Scientist: The target is a bacterial HEPN domain-containing protein, or possibly one domain of it. The site is a mostly helical surface formed by segments near both ends of its chain.

Target sequence: MNRARDWLEQARHNLRHAQGSLGLGDYAWACFAAQQAAEAALKGLHLARGQVAWGHSILDLLADLPEDVDVPEDLVEAAKVLDKYYIPTRYPDAHPAGPAARHYTRLEAEEALDLAQKILAFVEEKL

Starting antibody Fv: VH: QVQLKESGPGLVAPSQSLSITCTVSGFSLNDLAVNWVRQPPGKGLEWLGMIEESGSTSYNSALKSRLSISKDNSKSQVFLKMNSLHTDDTARYYCARSLVDALGYWGQGTTLTVSS VL: DIQMTQSPASLSASVGETVTITCRASGNIYRQLAWYQQKQGKSPQLLVYYASTLRDGVPSRFSGSGSGTQYSLKINSLQPEDFGSYYCQHYFNDPYTFGGGTKLEIK

Modelled complex:
């Protein structure tokens, strides 16, 4: 079993978690899980292409794809939006639903899910 | 290039079992799910079930007791089995590859007629 | 199970017209909805996923919209190749139920 499959399974799980969180009204968690879904999907694509990719930036992960992979401009824009939803873990109390959680909107969570779906579709087309 | 192709017996008697094979190319069954859908003559589409990349299966709840989906990753084949056939099971049967859980790529379908 | 009520069941329109097809889900499907086109004698083809994301290669005159339980497919400026049957499908939970279909015919 190659490790690309494990990343792709993680990406699909993260997307279902984002969908569930949206359904529960947990918009901060939905946005974060959407970013995590896109991150895992792109790491799976890198491994399927014989690369190991590091980091959490969707934009960097897209930029680091091999030159023969054509990345549409609208995915670059999607990556910039998704990157703002990454929550670093370098602080012990950093959590997806921390004190700012009540400031996330349903509109933002719906957009994050839409953009993560676009990244996943791109990855699945390139496998 | 992604392709799916269904093959089956064409004609089967009632109470017997159906086995349809979906042969895929252009992707790995280790990476992507495959779904089964049927369409009775002149009628709409009915989802039957799917097999995920992990091997996990799910089924239409109304048909679950009669359906079994399996795969052989090394042969790039997905199998649909249906027991206790009725004339109402007469339909065109499709396999389809997922694209973010939607059905992104479809086979041409194969017709099953259930008749005495 | 979530049921999809698709309307209208049939629709006649002229080339150049704008038409709208609707689907109502019996419960919230959180935009996990696809639209398919099926020309007579052919397999269905994916047009739209996640309610509004257009599949690559689908003409921009197609657009999907909606949230919650109410969804629509709009076709602007109909072309001769757009006539056929259209189906919605949700994929929120099992079973992934289709709508009853809409047959779009040339007037």
């Amino acid at each position: 079993m190659n490790r690309a499959r494990d990343w792709l399974e993680q990406a699909r799980h993260n997307l279902r978690h984002a969908q569930g969180s949206l359904g529960l009204g947990d918009y901060a968690w939905a946005c974060f899980a959407a970013q995590q879904a896109a991150e895992a999907a792109l790491k799976g694509l890198h491994l399927a292409r014989g690369q190991v990719a590091w980091g959490h930036s969707i934009l960097d992960l897209l930029a680091d794809l091999p030159e023969d992979v054509d990345v549409p401009e609208d995915l670059v824009e999607a990556a910039k939006v998704l990157d703002k939803y990454y929550i670093p873990t370098r602080y012990p109390d950093a959590h997806p639903a921390g004190p700012a959680a009540r400031h996330y909107t349903r509109l933002e969570a719906e957009e994050a899910l839409d953009l993560a779906q676009k990244i996943l579709a791109f990855v699945e087309e390139k496998l | 290039q992604v392709q799916l192709k269904e093959s089956g017996p064409g004609l089967v008697a009632p109470s017997q079992s159906l086995s349809i094979t979906c042969t895929v190319s252009g992707f790995s069954l280790n990476d992507l799910a495959v779904n089964w859908v049927r369409q009775p003559p002149g009628k709409g589409l009915e989802w039957l079930g799917m097999i995920e990349e992990s091997g996990s299966t799910s089924y239409n709840s109304a048909l679950k007791s009669r359906l079994s989906i399996s795969k052989d990753n090394s042969k790039s084949q997905v199998f649909l089995k249906m027991n206790s056939l009725h004339t109402d099971d007469t339909a065109r049967y499709y396999c389809a590859r997922s694209l973010v859980d939607a059905l992104g790529y479809w086979g041409q379908g194969t017709t099953l007629t259930v008749s005495s | 199970d979530i049921q999809m009520t698709q309307s209208p069941a049939s629709l006649s329109a002229s080339v150049g017209e704008t038409v709208t097809i609707t689907c109502r889900a019996s419960g919230n499907i959180y935009r996990q909805l696809a639209w398919y086109q099926q020309k007579q004698g052919k397999s269905p083809q994916l047009l739209v996923y996640y309610a509004s994301t257009l599949r690559d290669g689908v003409p921009s005159r197609f657009s999907g919209s909606g949230s919650g339980t109410q969804y629509s497919l709009k076709i602007n400026s109909l072309q001769p190749e757009d006539f056929g049957s259209y189906y919605c499908q949700h994929y929120f939970n099992d079973p992934y139920t289709f709508g009853g279909g809409t047959k779009l015919e040339i007037k």

How should I read the results?

Colleague: Every structure and outcome is computed, not measured, with each effect resting on how a structure prediction model scores the interface. H: and L: mark the antibody's heavy and light chains, numbered sequentially along each, and unprefixed residues are the target's. Each round is compared with the parent, the best design so far.

Scientist: We begin with L:Y96F in CDR-L3, where the tyrosine has no consistent target contact. What happens?

Colleague: Predicted binding is essentially unchanged, so the parent stays. Phenylalanine makes no lasting contact either, suggesting the hydroxyl has no job at the interface.

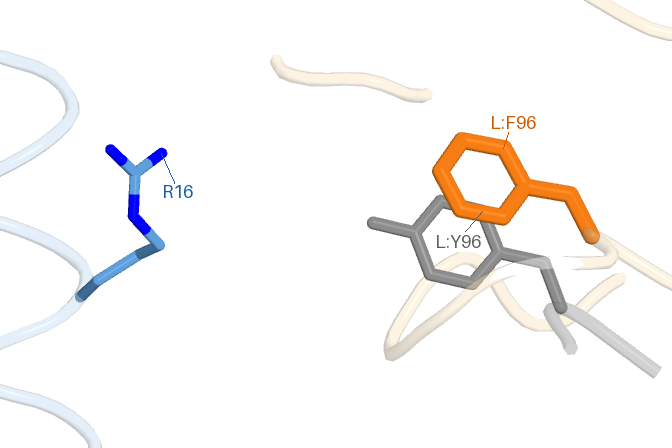
L:Y96F is shown near target R16, with the old side chain gray, the new one orange and target residues blue. Throughout, dashed lines are the polar contacts of just the one model drawn; a bond that most other predictions lack is treated as absent in the text.

Scientist: What about H:L32P with H:L99D? H:L32, in CDR-H1, rests against E124 and L127, and H:L99, in CDR-H3, against A121 and E125.

Colleague: The pair is predicted to diminish binding sharply and is dropped. The model cannot place the antibody with confidence. Proline may distort its loop, and aspartate would bring negative charge beside E125, but their effects cannot be separated.

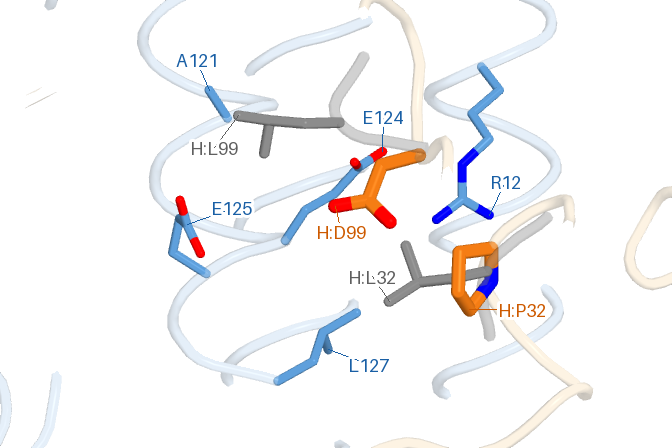
H:L32P and H:L99D are overlaid on the parent's pose with target R12, A121, E124, E125 and L127.

Scientist: Next come H:S54G, H:S98Y, H:V100T and L:R31E. H:S54 grazes R5 and E9, H:S98 grazes E124, and L:R31 grazes D114. H:V100 sits against Q117, L120 and A121, with a backbone hydrogen bond to E124.

Colleague: The predicted effect is strongly negative, so the parent stands. No reliable pose emerges. Threonine may be too polar for the L120 and A121 patch, or glutamate may repel D114, though any of the edits could contribute.

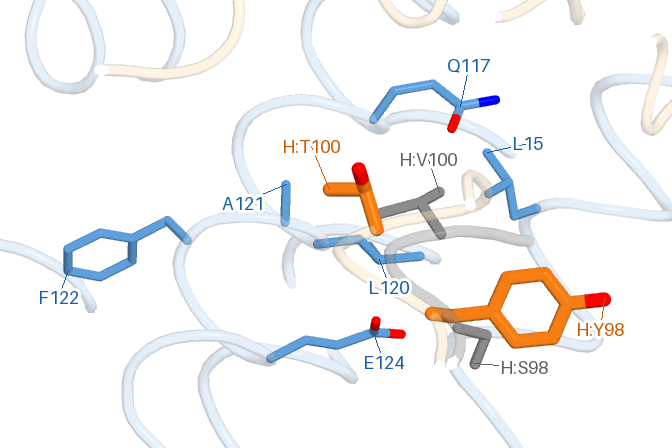
H:V100T and H:S98Y are overlaid on the parent's pose with target L15, Q117, L120, A121 and E124.

Scientist: And H:E53Q in CDR-H2? The glutamate lies against R12, forms a salt bridge with it, and has a backbone hydrogen bond to R5.

Colleague: It scores about level with the parent and is not kept. Glutamine still lies against R12 but loses both bonds. They apparently add little here, perhaps because water competes for such polar groups.

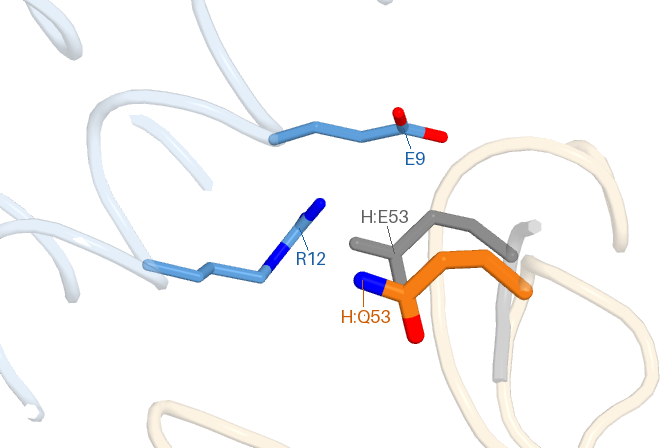
H:E53Q is shown with target E9 and R12.

Scientist: How does H:L32Y fare alone, replacing the leucine against E124 and L127?

Colleague: The modelled interaction gets much weaker, and the leucine stays. The variant's placement is uncertain, but this single edit shows the position is sensitive. Leucine's shape probably fits beside L127 in a way that a larger, rigid ring cannot.

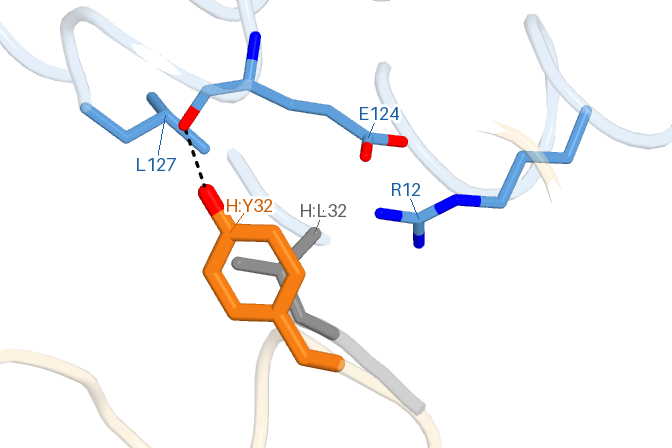
H:L32Y is shown with target R12, E124 and L127.

Scientist: Now H:N30D with L:Y30M, one in each chain's first CDR. The asparagine skims R5, and the tyrosine leans on G23.

Colleague: Together they are predicted to boost binding, and this becomes the parent. H:D30 still only skims R5, while L:M30 lightly touches Q19 and G23. These faint contacts don't explain the gain or assign it to either edit.

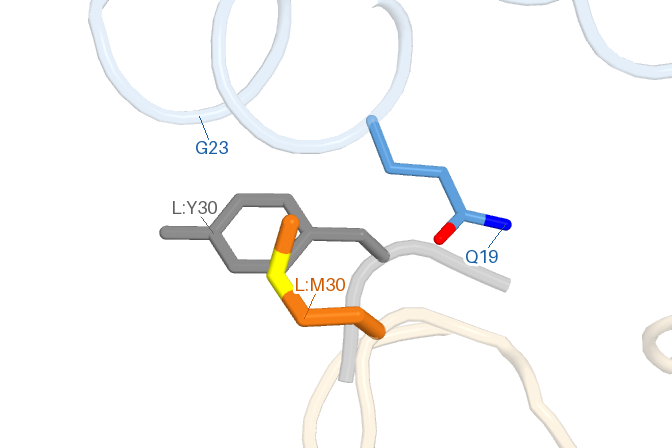
L:Y30M is shown with target Q19 and G23.

Scientist: What does H:D31L do? That CDR-H1 aspartate contacts L8 and makes a backbone hydrogen bond to R12.

Colleague: The modelled interaction gets stronger, so the edit carries forward. Leucine keeps the backbone bond and nestles among A4, R5, L8 and L127. H:E53 also settles against R5, though near the like charge of E9. This largely nonpolar patch likely prefers a hydrocarbon side chain to a carboxylate that is costly to strip of water.

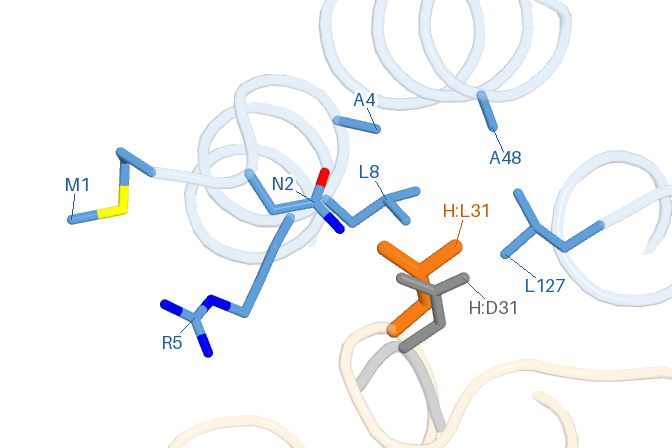
H:D31L is shown with target A4, R5, L8, A48 and L127.

Scientist: Consider L:R31K, L:Q32N, L:T53S and L:R55K together. In this parent, L:R31 forms a salt bridge with D114, L:Q32 hydrogen bonds to Q19, L:T53 rests on K118, and L:R55 forms a salt bridge with E125.

Colleague: That set is superior by the score and becomes the parent. L:K31 keeps the D114 bridge and L:N32 the Q19 bond, while L:S53 and L:K55 only brush their partners. H:E53 regains a backbone hydrogen bond to R5. No single edit can take credit, but the E125 bridge seems dispensable in this combination.

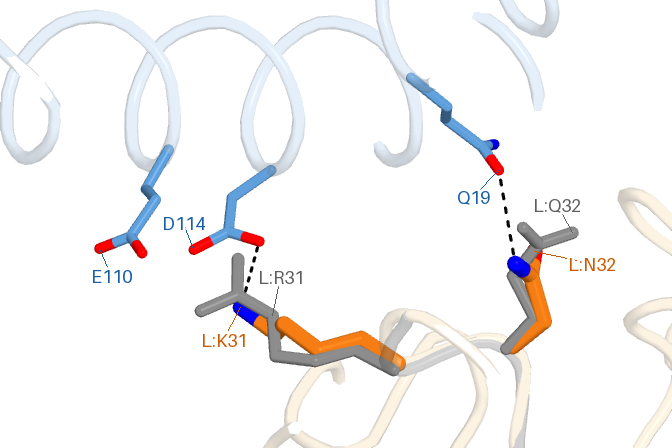
L:R31K and L:Q32N are shown with target Q19, E110 and D114.

Scientist: Then H:L32H, H:S98I, L:Y50V and L:K55I? H:L32 contacts E124 and L127, H:S98 skims E124, L:Y50 covers L113, D114 and Q117, and L:K55 skims E125.

Colleague: The predicted effect is negative and large, so none is adopted. H:H32 touches L127 and hydrogen bonds to the E124 backbone, and H:I98 grazes R12 and E124. L:V50 no longer reaches L113, and L:I55 has no stable contact. Elsewhere, H:E53 loses its R5 bond, while gains include a salt bridge from H:D30 to R5. Losing the tyrosine's broad face, or again putting a ring at H:32, may outweigh those gains.

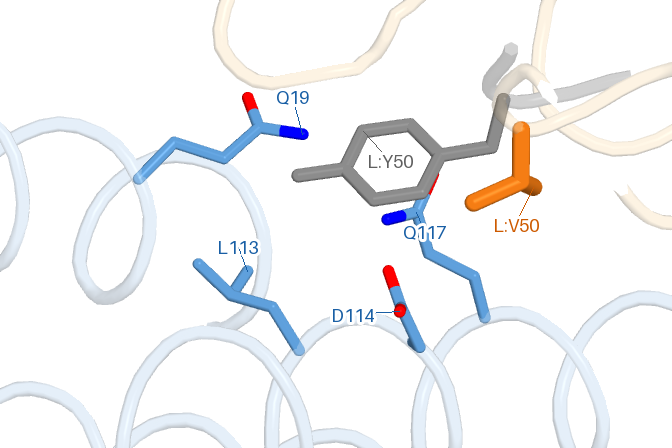
L:Y50V is shown with target Q19, L113, D114 and Q117.

Scientist: What of H:D30Y with H:L31G? The aspartate just reaches R5, and the leucine contacts A4, R5, L8 and L127, with its backbone bond to R12.

Colleague: This variant is inferior by the score and is set aside. H:Y30 lies against N2 and hydrogen bonds to it, but H:G31 retains only the backbone bond. H:E53 shifts its salt bridge from R12 to R5 and loses its backbone bond. Emptying the nonpolar patch is the likely cost, consistent with the gain from H:D31L, though the tyrosine may contribute.

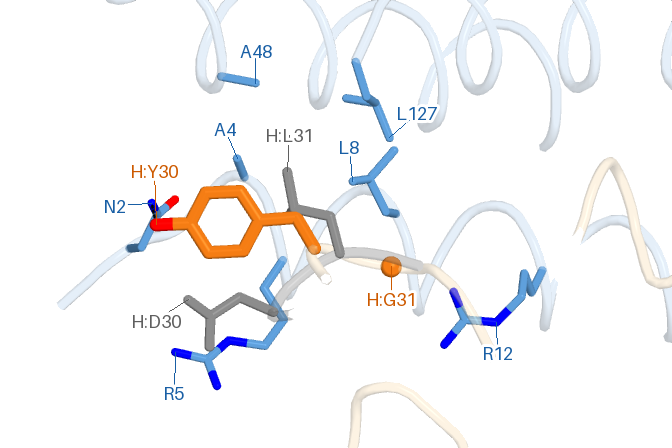
H:L31G and H:D30Y are shown with target N2, A4, R5, L8, R12 and L127.

Scientist: In CDR-H3 we have H:R97Y and H:V100D. The arginine hydrogen bonds to the E124 backbone, and the valine sits on L120 and A121, with its own backbone bond to E124.

Colleague: They are predicted to diminish binding greatly, and the parent remains. There is no trustworthy pose to inspect. Plausibly, removing a positive charge and adding a negative one near E124 is unfavorable, and aspartate suits L120 poorly.

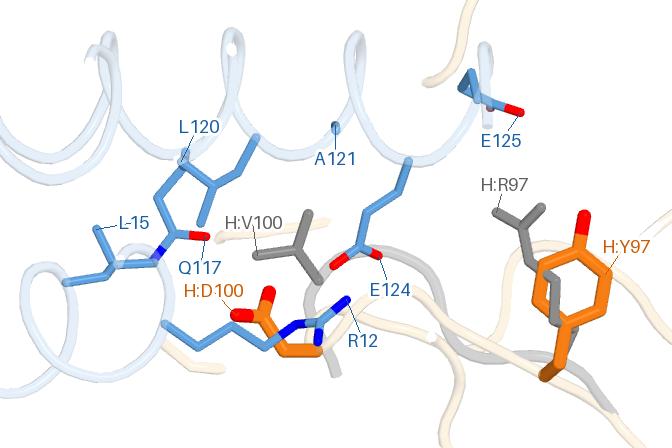
H:V100D and H:R97Y are overlaid on the parent's pose with target Q117, L120, A121, E124 and E125.

Scientist: And H:S54P, where the serine makes only glancing contact with R5 and E9?

Colleague: The predicted effect is neutral, so it isn't carried forward. Proline makes the same light contacts, while H:E53 loses its R5 backbone bond and its E9 contact. This edge of the interface appears tolerant.

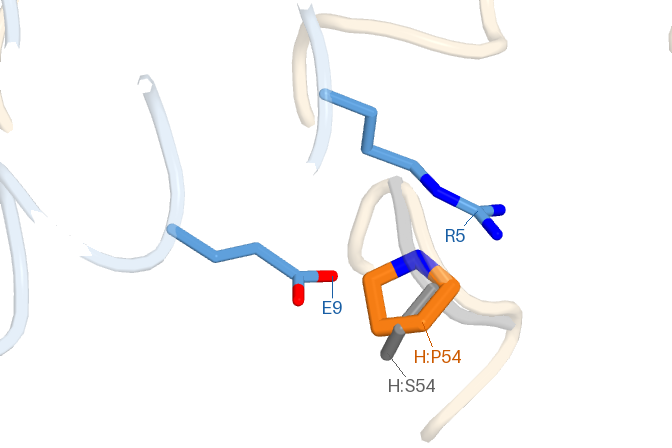
H:S54P is shown with target R5 and E9.

Scientist: How about L:N32S, replacing the asparagine that hydrogen bonds to Q19?

Colleague: The modelled interaction holds steady, and the parent is retained. Serine also bonds to Q19, and L:M30 adds a backbone hydrogen bond there. Glutamine, asparagine and serine all reach Q19, so polarity probably matters more than length.

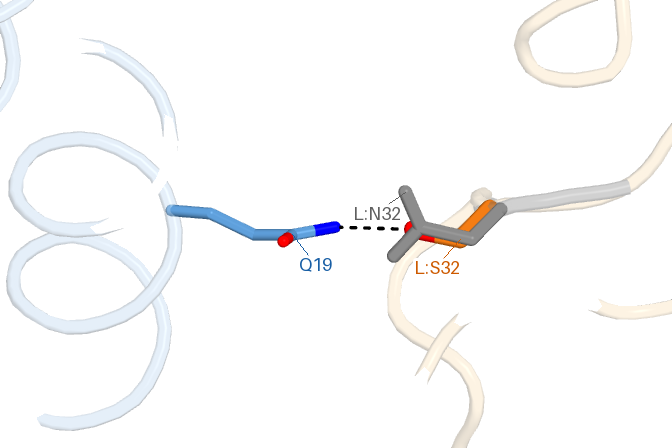
L:N32S is shown with target Q19.

Scientist: What follows from H:L99G with L:Y49D? The leucine lies against A121 and E125, and the framework tyrosine against Q117 and A121.

Colleague: The pair is far inferior by the score and is discarded. The model finds no convincing arrangement. Both edits remove cover from A121, and aspartate adds charge near an acidic helix, so either or both could be responsible.

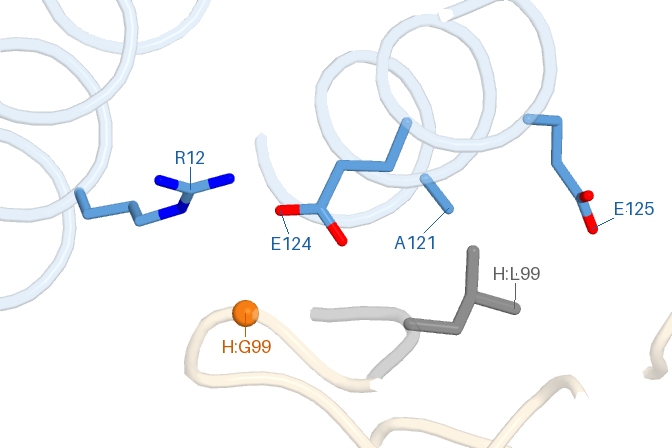
H:L99G is overlaid on the parent's pose with target R12, A121, E124 and E125.

Scientist: And the reversions H:D30N and L:K31R? The aspartate brushes R5, and the lysine pairs with D114.

Colleague: Predicted binding hardly moves, so the parent stays. H:N30 brushes N2 and R5, and L:R31 keeps the salt bridge. Either basic residue seems adequate, and the earlier gains may owe more to the accompanying edits.

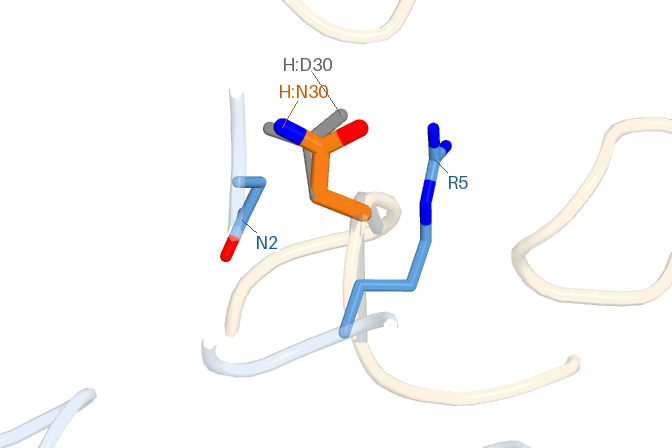
H:D30N is shown with target N2 and R5.

Scientist: Which design is best overall?

Colleague: The parent from round eight, carrying H:N30D, H:D31L, L:Y30M, L:R31K, L:Q32N, L:T53S and L:R55K. It is far superior to the start by the score, and its interface is confidently predicted.

Final sequence: VH: QVQLKESGPGLVAPSQSLSITCTVSGFSLDLLAVNWVRQPPGKGLEWLGMIEESGSTSYNSALKSRLSISKDNSKSQVFLKMNSLHTDDTARYYCARSLVDALGYWGQGTTLTVSS VL: DIQMTQSPASLSASVGETVTITCRASGNIMKNLAWYQQKQGKSPQLLVYYASSLKDGVPSRFSGSGSGTQYSLKINSLQPEDFGSYYCQHYFNDPYTFGGGTKLEIK

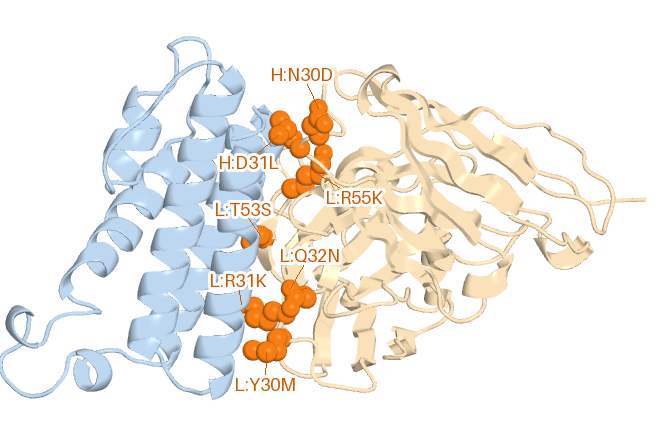
The final complex has the target in pale blue, the binder in pale orange and side chains that differ from the start as orange spheres.

Scientist: So what does this target want from a binder?

Colleague: The predictions favor leucine at H:31, against A4, L8 and L127, and at H:32, beside L127. Those positions have the clearest single-edit evidence. They also favor keeping nonpolar H:L99 and H:V100 over L120 and A121, and aromatic L:Y49 and L:Y50 along the same helix, although these change only in combinations.

Around that core, the favored design has H:R97 bonding to the E124 backbone, H:Y105 bonding to E125, a basic residue at L:31 for D114, and a polar one at L:32 for Q19. H:53, H:54 and L:96 tolerate the single edits tried. The predictions argue against a bulky ring at H:32 and, more tentatively, against shrinking the core side chains or placing acidic ones near D114, E124 and E125.